The target is a NUDIX hydrolase from Streptomyces.

Target sequence: MSRAITRAGGHHVEVVAPDSPPLAVDDRGNALVTFVRGAEDKPPGDAPLPVALVALWHGSRVLMAFNRFRQAWELPGGRIDTGETARQAAVRELLEETSHVPHGQLCFVGFAGFTLAPDERAEYGALFTGQVADVSPLFRPNDEIAAIRWWDLRESLPGRLQPLDAHLAELSRNALTSTRHGTALGCRTS

Starting minibinder sequence: MEKIKVRVYFKSGRVVTLEVDPEQLEAFKDLDMEAYIDEEGTLVIEVHTYSPSDEDEEDSYANQ

The two are predicted to dock like this:
């Protein structure tokens, strides 16, 4: 499958072909169908952007949270509130769900495009990444999150893993394989 | 490494107190922050993760 690339206004706009295979699917009919890079303040206009997600790293391990309602390991994240930017929501949800604060500002990775069951509704999620120097011991189970775990992307997790979020973690890991010493190799500022 | 006391207020009414290093304060840069000195003379950074208009009910996606 190949993507159509459309040049508009002196920048690349990538359009997902209708028959492209999804990047990941889960067992509930949800799919991650595209991943759109670019400026964090210019989300794609063809679907809403209701959520922000965070891949937080400690070394080679990413922070996963077990969601009580969905009964699955997921990246931390949640709804972008009225009057909030996606970046603000990402920091708030990460802290609220996991008691973690990144070292430095989060880095924007891109927009994850989903189709969601049962009606295949399209939505985007803004993906941010960051790191901690030290793991925080402060997490306690709460109404939404039953457990957290630092995952090496290889071991089996106990229970269900959301494969869409696992794919997003892989995408953020590739961003982290660059040396982060010095700002030239780090995150884009918007 | 010098730790900074941060008190974070969530829409749910939950309050979390953290000790962070200065590099971690950068994570809160785009949130509403205030600094004050408490009764013991300790610097405290208060962070509010919500606006007053969101306090009673969250907006539905139909309103966005």
């Amino acid at each position: 499958m190949s993507r159509a690339i459309t040049r508009a206004g002196g920048h690349h706009v990538e359009v997902v072909a209708p028959d492209s295979p999804p990047l990941a699917v889960d067992d509930r009919g949800n799919a991650l169908v595209t991943f759109v890079r670019g400026a964090e303040d210019k989300p794609p206009g063809d679907a809403p952007l209701p959520v922000a997600l965070v891949a937080l790293w400690h070394g080679s391990r990413v922070l996963m949270a077990f969601n009580r309602f969905r009964q699955a390991w997921e990246l931390p994240g949640g709804r972008i509130d009225t009057g909030e930017t996606a970046r603000q929501a990402a920091v708030r949800e990460l802290l609220e769900e996991t008691s973690h604060v990144p070292h430095g500002q989060l880095c924007f990775v891109g927009f994850a495009g989903f189709t969601l069951a049962p009606d295949e509704r399209a939505e985007y999620g803004a993906l941010f990444t960051g790191q901690v120097a030290d793991v925080s011991p402060l997490f306690r189970p709460n109404d939404e999150i039953a457990a957290i775990r630092w995952w090496d992307l290889r071991e089996s997790l106990p229970g269900r893993l959301q494969p869409l979020d696992a794919h997003l973690a892989e995408l953020s890991r590739n961003a982290l394989t660059s040396t982060r010493h010095g700002t030239a190799l780090g995150c884009r500022t918007s | 490494m010098e730790k900074i006391k941060v008190r974070v207020y969530f829409k749910s009414g939950r309050v979390v107190t953290l000790e962070v290093d200065p590099e971690q304060l950068e994570a809160f840069k785009d949130l509403d922050m205030e600094a004050y000195i408490d009764e013991e003379g300790t610097l405290v950074i208060e962070v509010h993760t919500y606006s007053p208009s969101d306090e009673d009910e969250e907006d539905s996606y139909a309103n966005q």

All structures and outcomes here are computed predictions, and none has been tested by experiment.

## Mutant 1: Asp54 to Glu

Predicted binding by the Asp54 to Glu mutant resembles that of the parent, the best design so far, which here is the starting one. This binder loop residue only grazes the target's Thr82, and the longer glutamate keeps the charge while also brushing the target's Gly83. The swap is not kept.

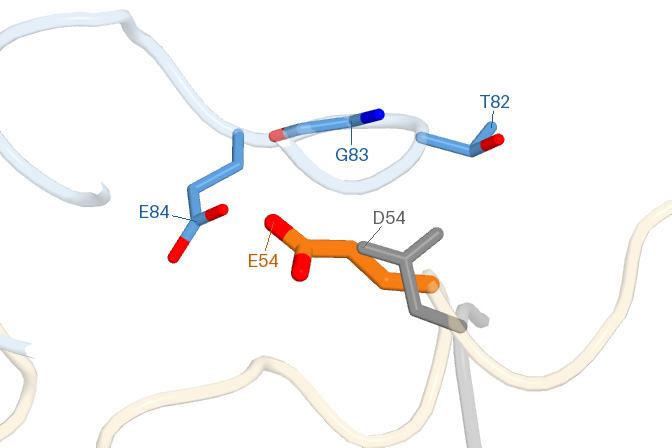
Asp54 to Glu near the target's Thr82, Gly83 and Glu84, with the old side chain gray, the new one orange and target residues blue. Throughout, dashed lines are the polar contacts of just the one model drawn; the text goes by what most predictions agree on, which may be fewer bonds.

## Mutant 2: Thr17 to Ile

With Thr17 to Ile, in the binder's second strand, modelled engagement of the target wanes. Either side chain just brushes the target's Leu138, but the binder's Phe10 and Phe28 lose their packing on the target's Arg92 and Val91, respectively. The cost may therefore be indirect, and Thr17 stays.

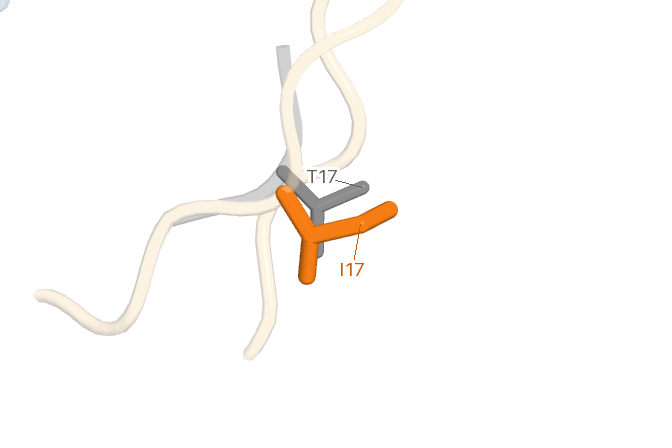
Thr17 to Ile, with no target residue close enough to draw.

## Mutant 3: Leu18 to Val

Carrying Leu18 to Val, the binder is about unchanged in predicted binding. In the second strand, leucine rests on the target's Leu95, whereas the shorter valine meets the target's Leu138. The pose shifts, bringing the binder's Val20 against the target's Val101. These hydrophobic trades seem to balance, and Leu18 stays.

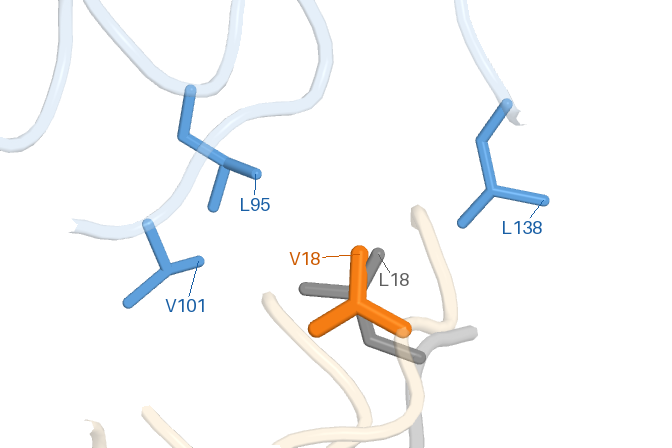
Leu18 to Val with the target's Leu95, Val101 and Leu138.

## Mutant 4: Gln64 to Asp

Introducing Gln64 to Asp roughly preserves predicted affinity. Neither version of the binder's last residue makes a lasting contact. The binder repositions and its Arg14 loses a hydrogen bond to the backbone of the target's Glu96, at no evident cost. The parent stands.

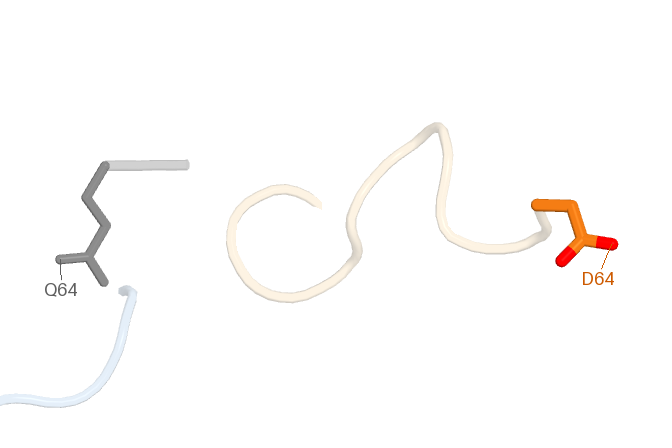
Gln64 to Asp, with no target residue in drawing range.

## Mutant 5: Phe10 to Lys

Phe10 to Lys, in the binder's first strand, has a neutral influence on computed binding. The ring lies against the target's Arg92, Leu95 and Glu96, while lysine keeps only Glu96. In the shifted pose, the binder's Val8 and Leu18 leave the target's Leu95, and its Arg14 again loses the backbone hydrogen bond.

Meanwhile, the binder's Lys11 forms a salt bridge with the target's Asp81 and a hydrogen bond from its own backbone to the target's Glu96, though it nears the target's like-charged Arg92. Polar gains may offset the lost packing. Phe10 is retained.

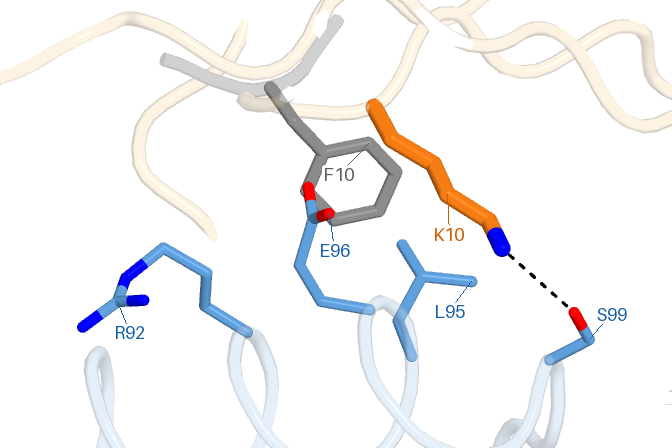
Phe10 to Lys with the target's Arg92, Leu95, Glu96 and Ser99.

## Mutant 6: Gln64 to Phe

Binding by the Gln64 to Phe mutant is predicted to resemble the parent's. The ring finds no steady partner, which probably explains why an amide, an acid and an aromatic serve about equally at the binder's tip. Gln64 stays.

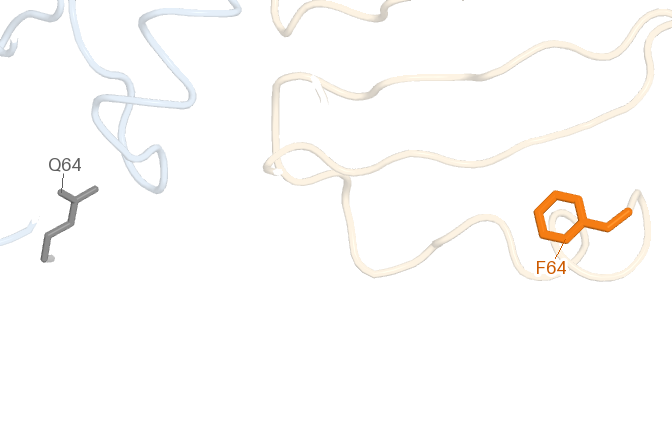
Gln64 to Phe, with no target residue near enough to show.

## Mutant 7: Gln24 to Val

With Gln24 to Val, modelled engagement falls sharply. From the binder's first helix, glutamine hydrogen-bonds to the backbone of the target's Val101 and packs on both that residue and the target's His103. Valine has no polar side-chain group and keeps only the Val101 packing.

As the pose moves, the binder's Glu23 loses its hold on the target's His103 and Gly104, and the binder's Glu26 also leaves Gly104. New packing of the binder's Leu31 on the target's Arg92 apparently cannot compensate. Gln24, which seems to anchor the helix to this target loop, stays.

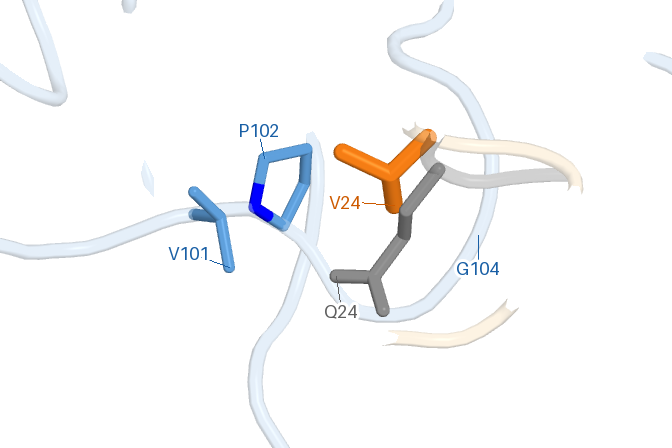
Gln24 to Val with the target's Val101, Pro102 and Gly104.

## Mutant 8: Asp59 to Val

Carrying Asp59 to Val, the binder matches the parent in expected binding. Neither residue holds the target from this spot in the binder's tail. A shift in pose lets the binder's Asp30 hydrogen-bond to the target's Gln105, while its Arg14 loses the bond to the target's Glu96 backbone. The swap is set aside.

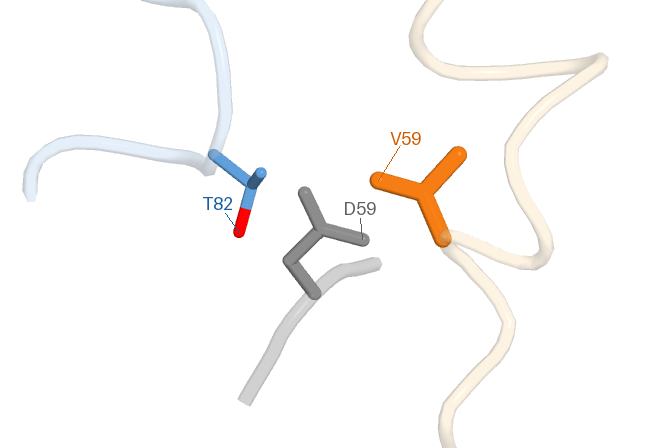
Asp59 to Val with the target's Thr82.

## Mutant 9: Lys29 to Tyr

Introducing Lys29 to Tyr raises predicted affinity. In the binder's first helix, lysine packs against the target's Gln105, yet tyrosine only skims it, so the contacts do not explain the gain. This mutant becomes the parent.

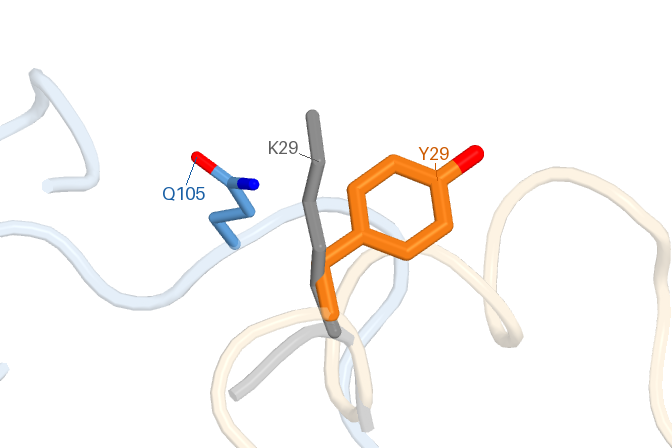
Lys29 to Tyr with the target's Gln105.

## Mutant 10: Ser60 to Thr

Ser60 to Thr is neutral for computed binding. It adds a methyl group in the binder's tail, where neither side chain has a stable target contact. The new parent keeps Ser60.

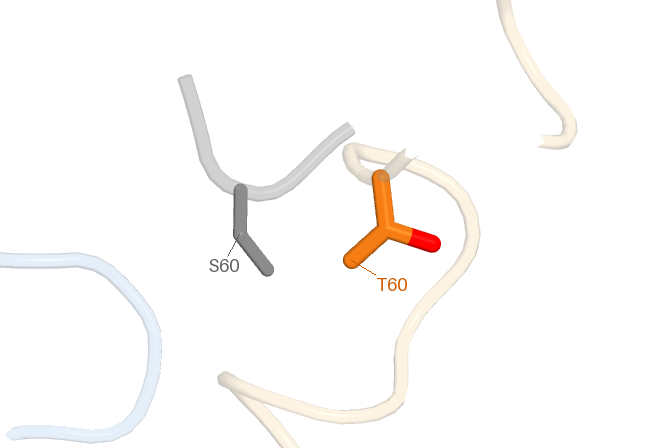
Ser60 to Thr, with no target residue close enough to appear.

## Mutant 11: Ser53 to Asp

Predicted binding by the Ser53 to Asp mutant is much like the parent's. This binder loop position has no persistent contact before or after, so the added charge presumably finds nothing to pair with. Ser53 stays.

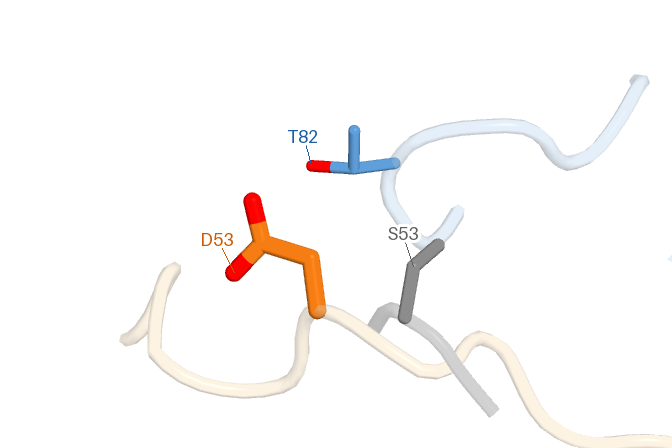
Ser53 to Asp with the target's Thr82.

## Mutant 12: Asn63 to Gln

With Asn63 to Gln, modelled engagement holds about steady. Asparagine in the binder's tail has no regular partner, while glutamine, one carbon longer, packs on the target's Arg79. An extra contact need not mean a better design, and the swap is not kept.

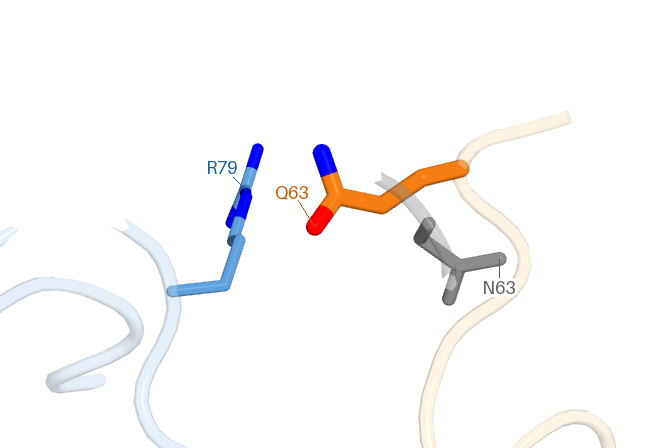
Asn63 to Gln with the target's Arg79.

## Mutant 13: Gln24 to Glu

Carrying Gln24 to Glu, the binder is severely impaired in predicted binding. Glutamate loses the hydrogen bond and packing at the target's Val101 and only grazes its His103. It has nearly glutamine's shape but, like valine, no side-chain hydrogen to donate to a backbone carbonyl, which could explain both results.

The pose also changes. The binder's Phe10 and Leu18 come off the target's Arg92 and Leu95, respectively, and its Arg14 approaches the target's like-charged Arg140. Gains elsewhere, including the binder's Leu31 on the target's Val91, seem insufficient. Gln24 is retained.

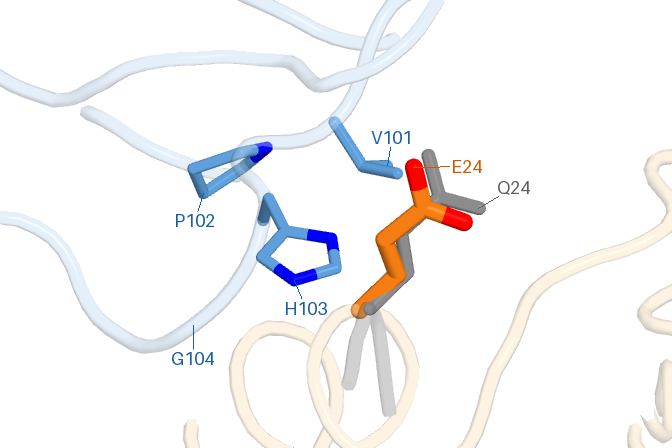
Gln24 to Glu with the target's Val101, Pro102, His103 and Gly104.

## Mutant 14: Phe28 to Tyr

Introducing Phe28 to Tyr greatly lowers predicted affinity. From the binder's first helix, phenylalanine sits against the target's Val91, Leu95 and Val101. Tyrosine keeps the valines but loses the leucine. Its hydroxyl probably suits this oily patch poorly, since burying a polar group without a partner is costly. Phe28 stays.

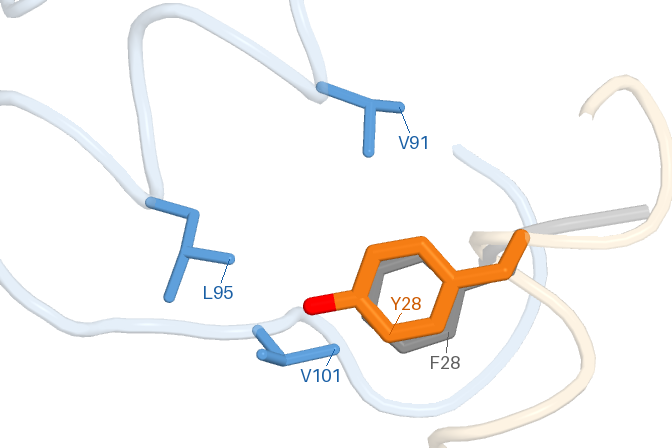
Phe28 to Tyr with the target's Val91, Leu95 and Val101.

## Mutant 15: Glu23 to Phe

Glu23 to Phe, in the same helix, disfavors computed binding. Both residues pack on the target's His103 and form a backbone-to-backbone hydrogen bond with its Gly104. However, the binder's Asp21 loses its hydrogen bond to the target's His103, and the binder's Gln24 its bond to the target's Val101. The ring may unsettle these neighbors, outweighing any relief as Asp21 leaves the target's like-charged Asp134. The parent stands.

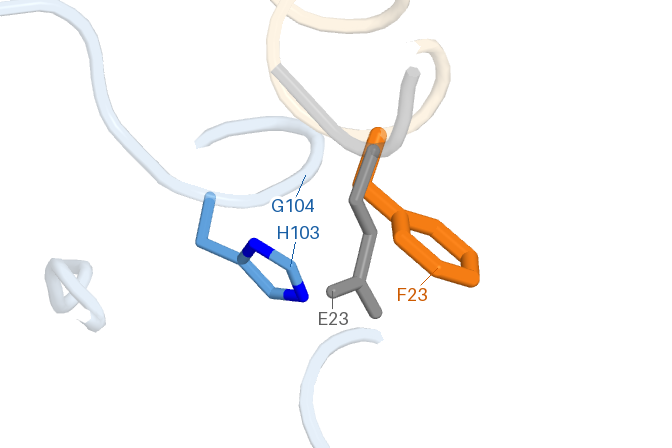
Glu23 to Phe with the target's His103 and Gly104.

## Mutant 16: His48 to Lys

Predicted binding by the His48 to Lys mutant surpasses the parent's. Neither side chain in this binder loop contacts the target steadily, but the pose shifts. The target's Glu96 now takes a hydrogen bond from the binder's Ser12, along with packing and a salt bridge from the binder's Arg14.

The binder's Glu26 and Phe28 give up packing on the target's Gly104 and Val91, respectively, and its Asp30 loses a backbone hydrogen bond to the target's Gln88. The benefit seems indirect, perhaps arising from the new polar contacts. This mutant, which also carries Tyr29, becomes the parent.

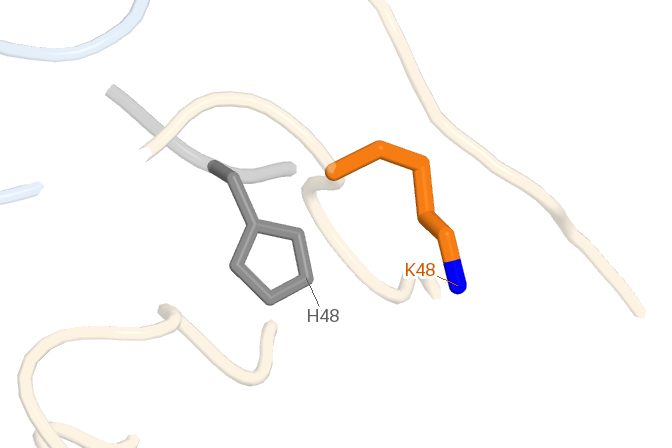
His48 to Lys, with no target residue close enough to draw.

## Mutant 17: Glu26 to Ala

With Glu26 to Ala, modelled engagement is essentially unchanged. In this parent, the binder's helical glutamate only brushes the target's Gly104 and Gln105, and alanine still brushes the latter. There was apparently little to lose, and Glu26 stays.

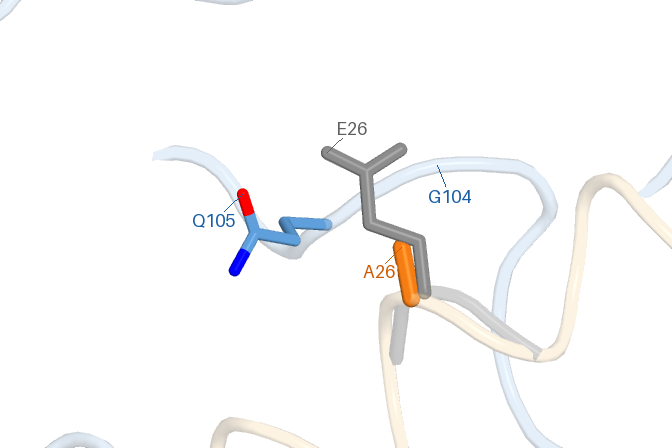
Glu26 to Ala with the target's Gly104 and Gln105.

## Mutant 18: Arg14 to Glu

Carrying Arg14 to Glu, the binder is far weaker in predicted binding. From the second strand, arginine forms salt bridges with the target's Glu96, Asp143 and Glu144. Glutamate makes no lasting contact, probably because this acidic cluster repels it.

The binder moves, its Ser12, Val16 and Asp21 losing contacts with the target's Glu96, Ser99 and His103, respectively. New contacts with the target's Gln88 and Arg92 evidently do not make up the difference. Arg14 stays.

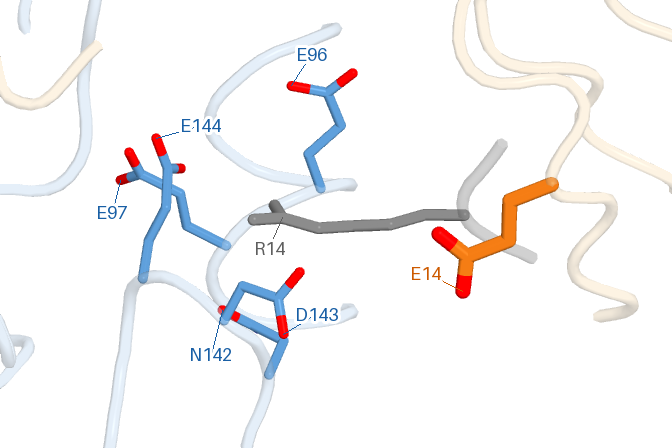
Arg14 to Glu with the target's Glu96, Glu97, Asn142, Asp143 and Glu144.

## What the target wants

The best design combines Lys29 to Tyr with His48 to Lys. It is predicted to bind far better than the starting design, with a confidently modelled interface.

Final sequence: MEKIKVRVYFKSGRVVTLEVDPEQLEAFYDLDMEAYIDEEGTLVIEVKTYSPSDEDEEDSYANQ

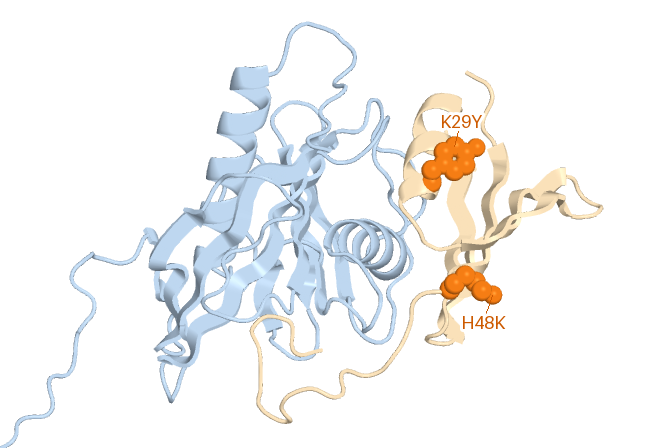
The final complex, with the target pale blue, the binder pale orange and side chains that differ from the start as orange spheres.

The predictions favor keeping Tyr29 and Lys48, although neither grips the target directly. They also favor hydrophobic cover for the target's Leu95 and Val101, with a plain aromatic ring at binder position 28. The binder's Val8, Phe10 and Leu18 share the Leu95 patch, though positions 10 and 18 each tolerated a swap in the starting design.

Around this patch, the predictions favor a hydrogen-bond donor like glutamine at binder position 24, facing the target's Val101 backbone, and a positive side chain at position 14, facing the target's Glu96, Asp143 and Glu144.

In the final model, the binder's Asp30 pairs with the target's Arg87. The binder's tail also docks, with Ser60 hydrogen-bonding to the target's Arg79 and Tyr61 lying against the target's Phe114, Leu116, Gln162 and Leu164. The neutral tail swaps were all made on earlier parents, so they do not show that this region is dispensable.

The predictions argue against reversing the charge at binder position 14, removing the donor at 24 or adding a ring hydroxyl at 28. Less strongly, they disfavor isoleucine at 17 and phenylalanine at 23, which preserve their own contacts but appear to disturb others.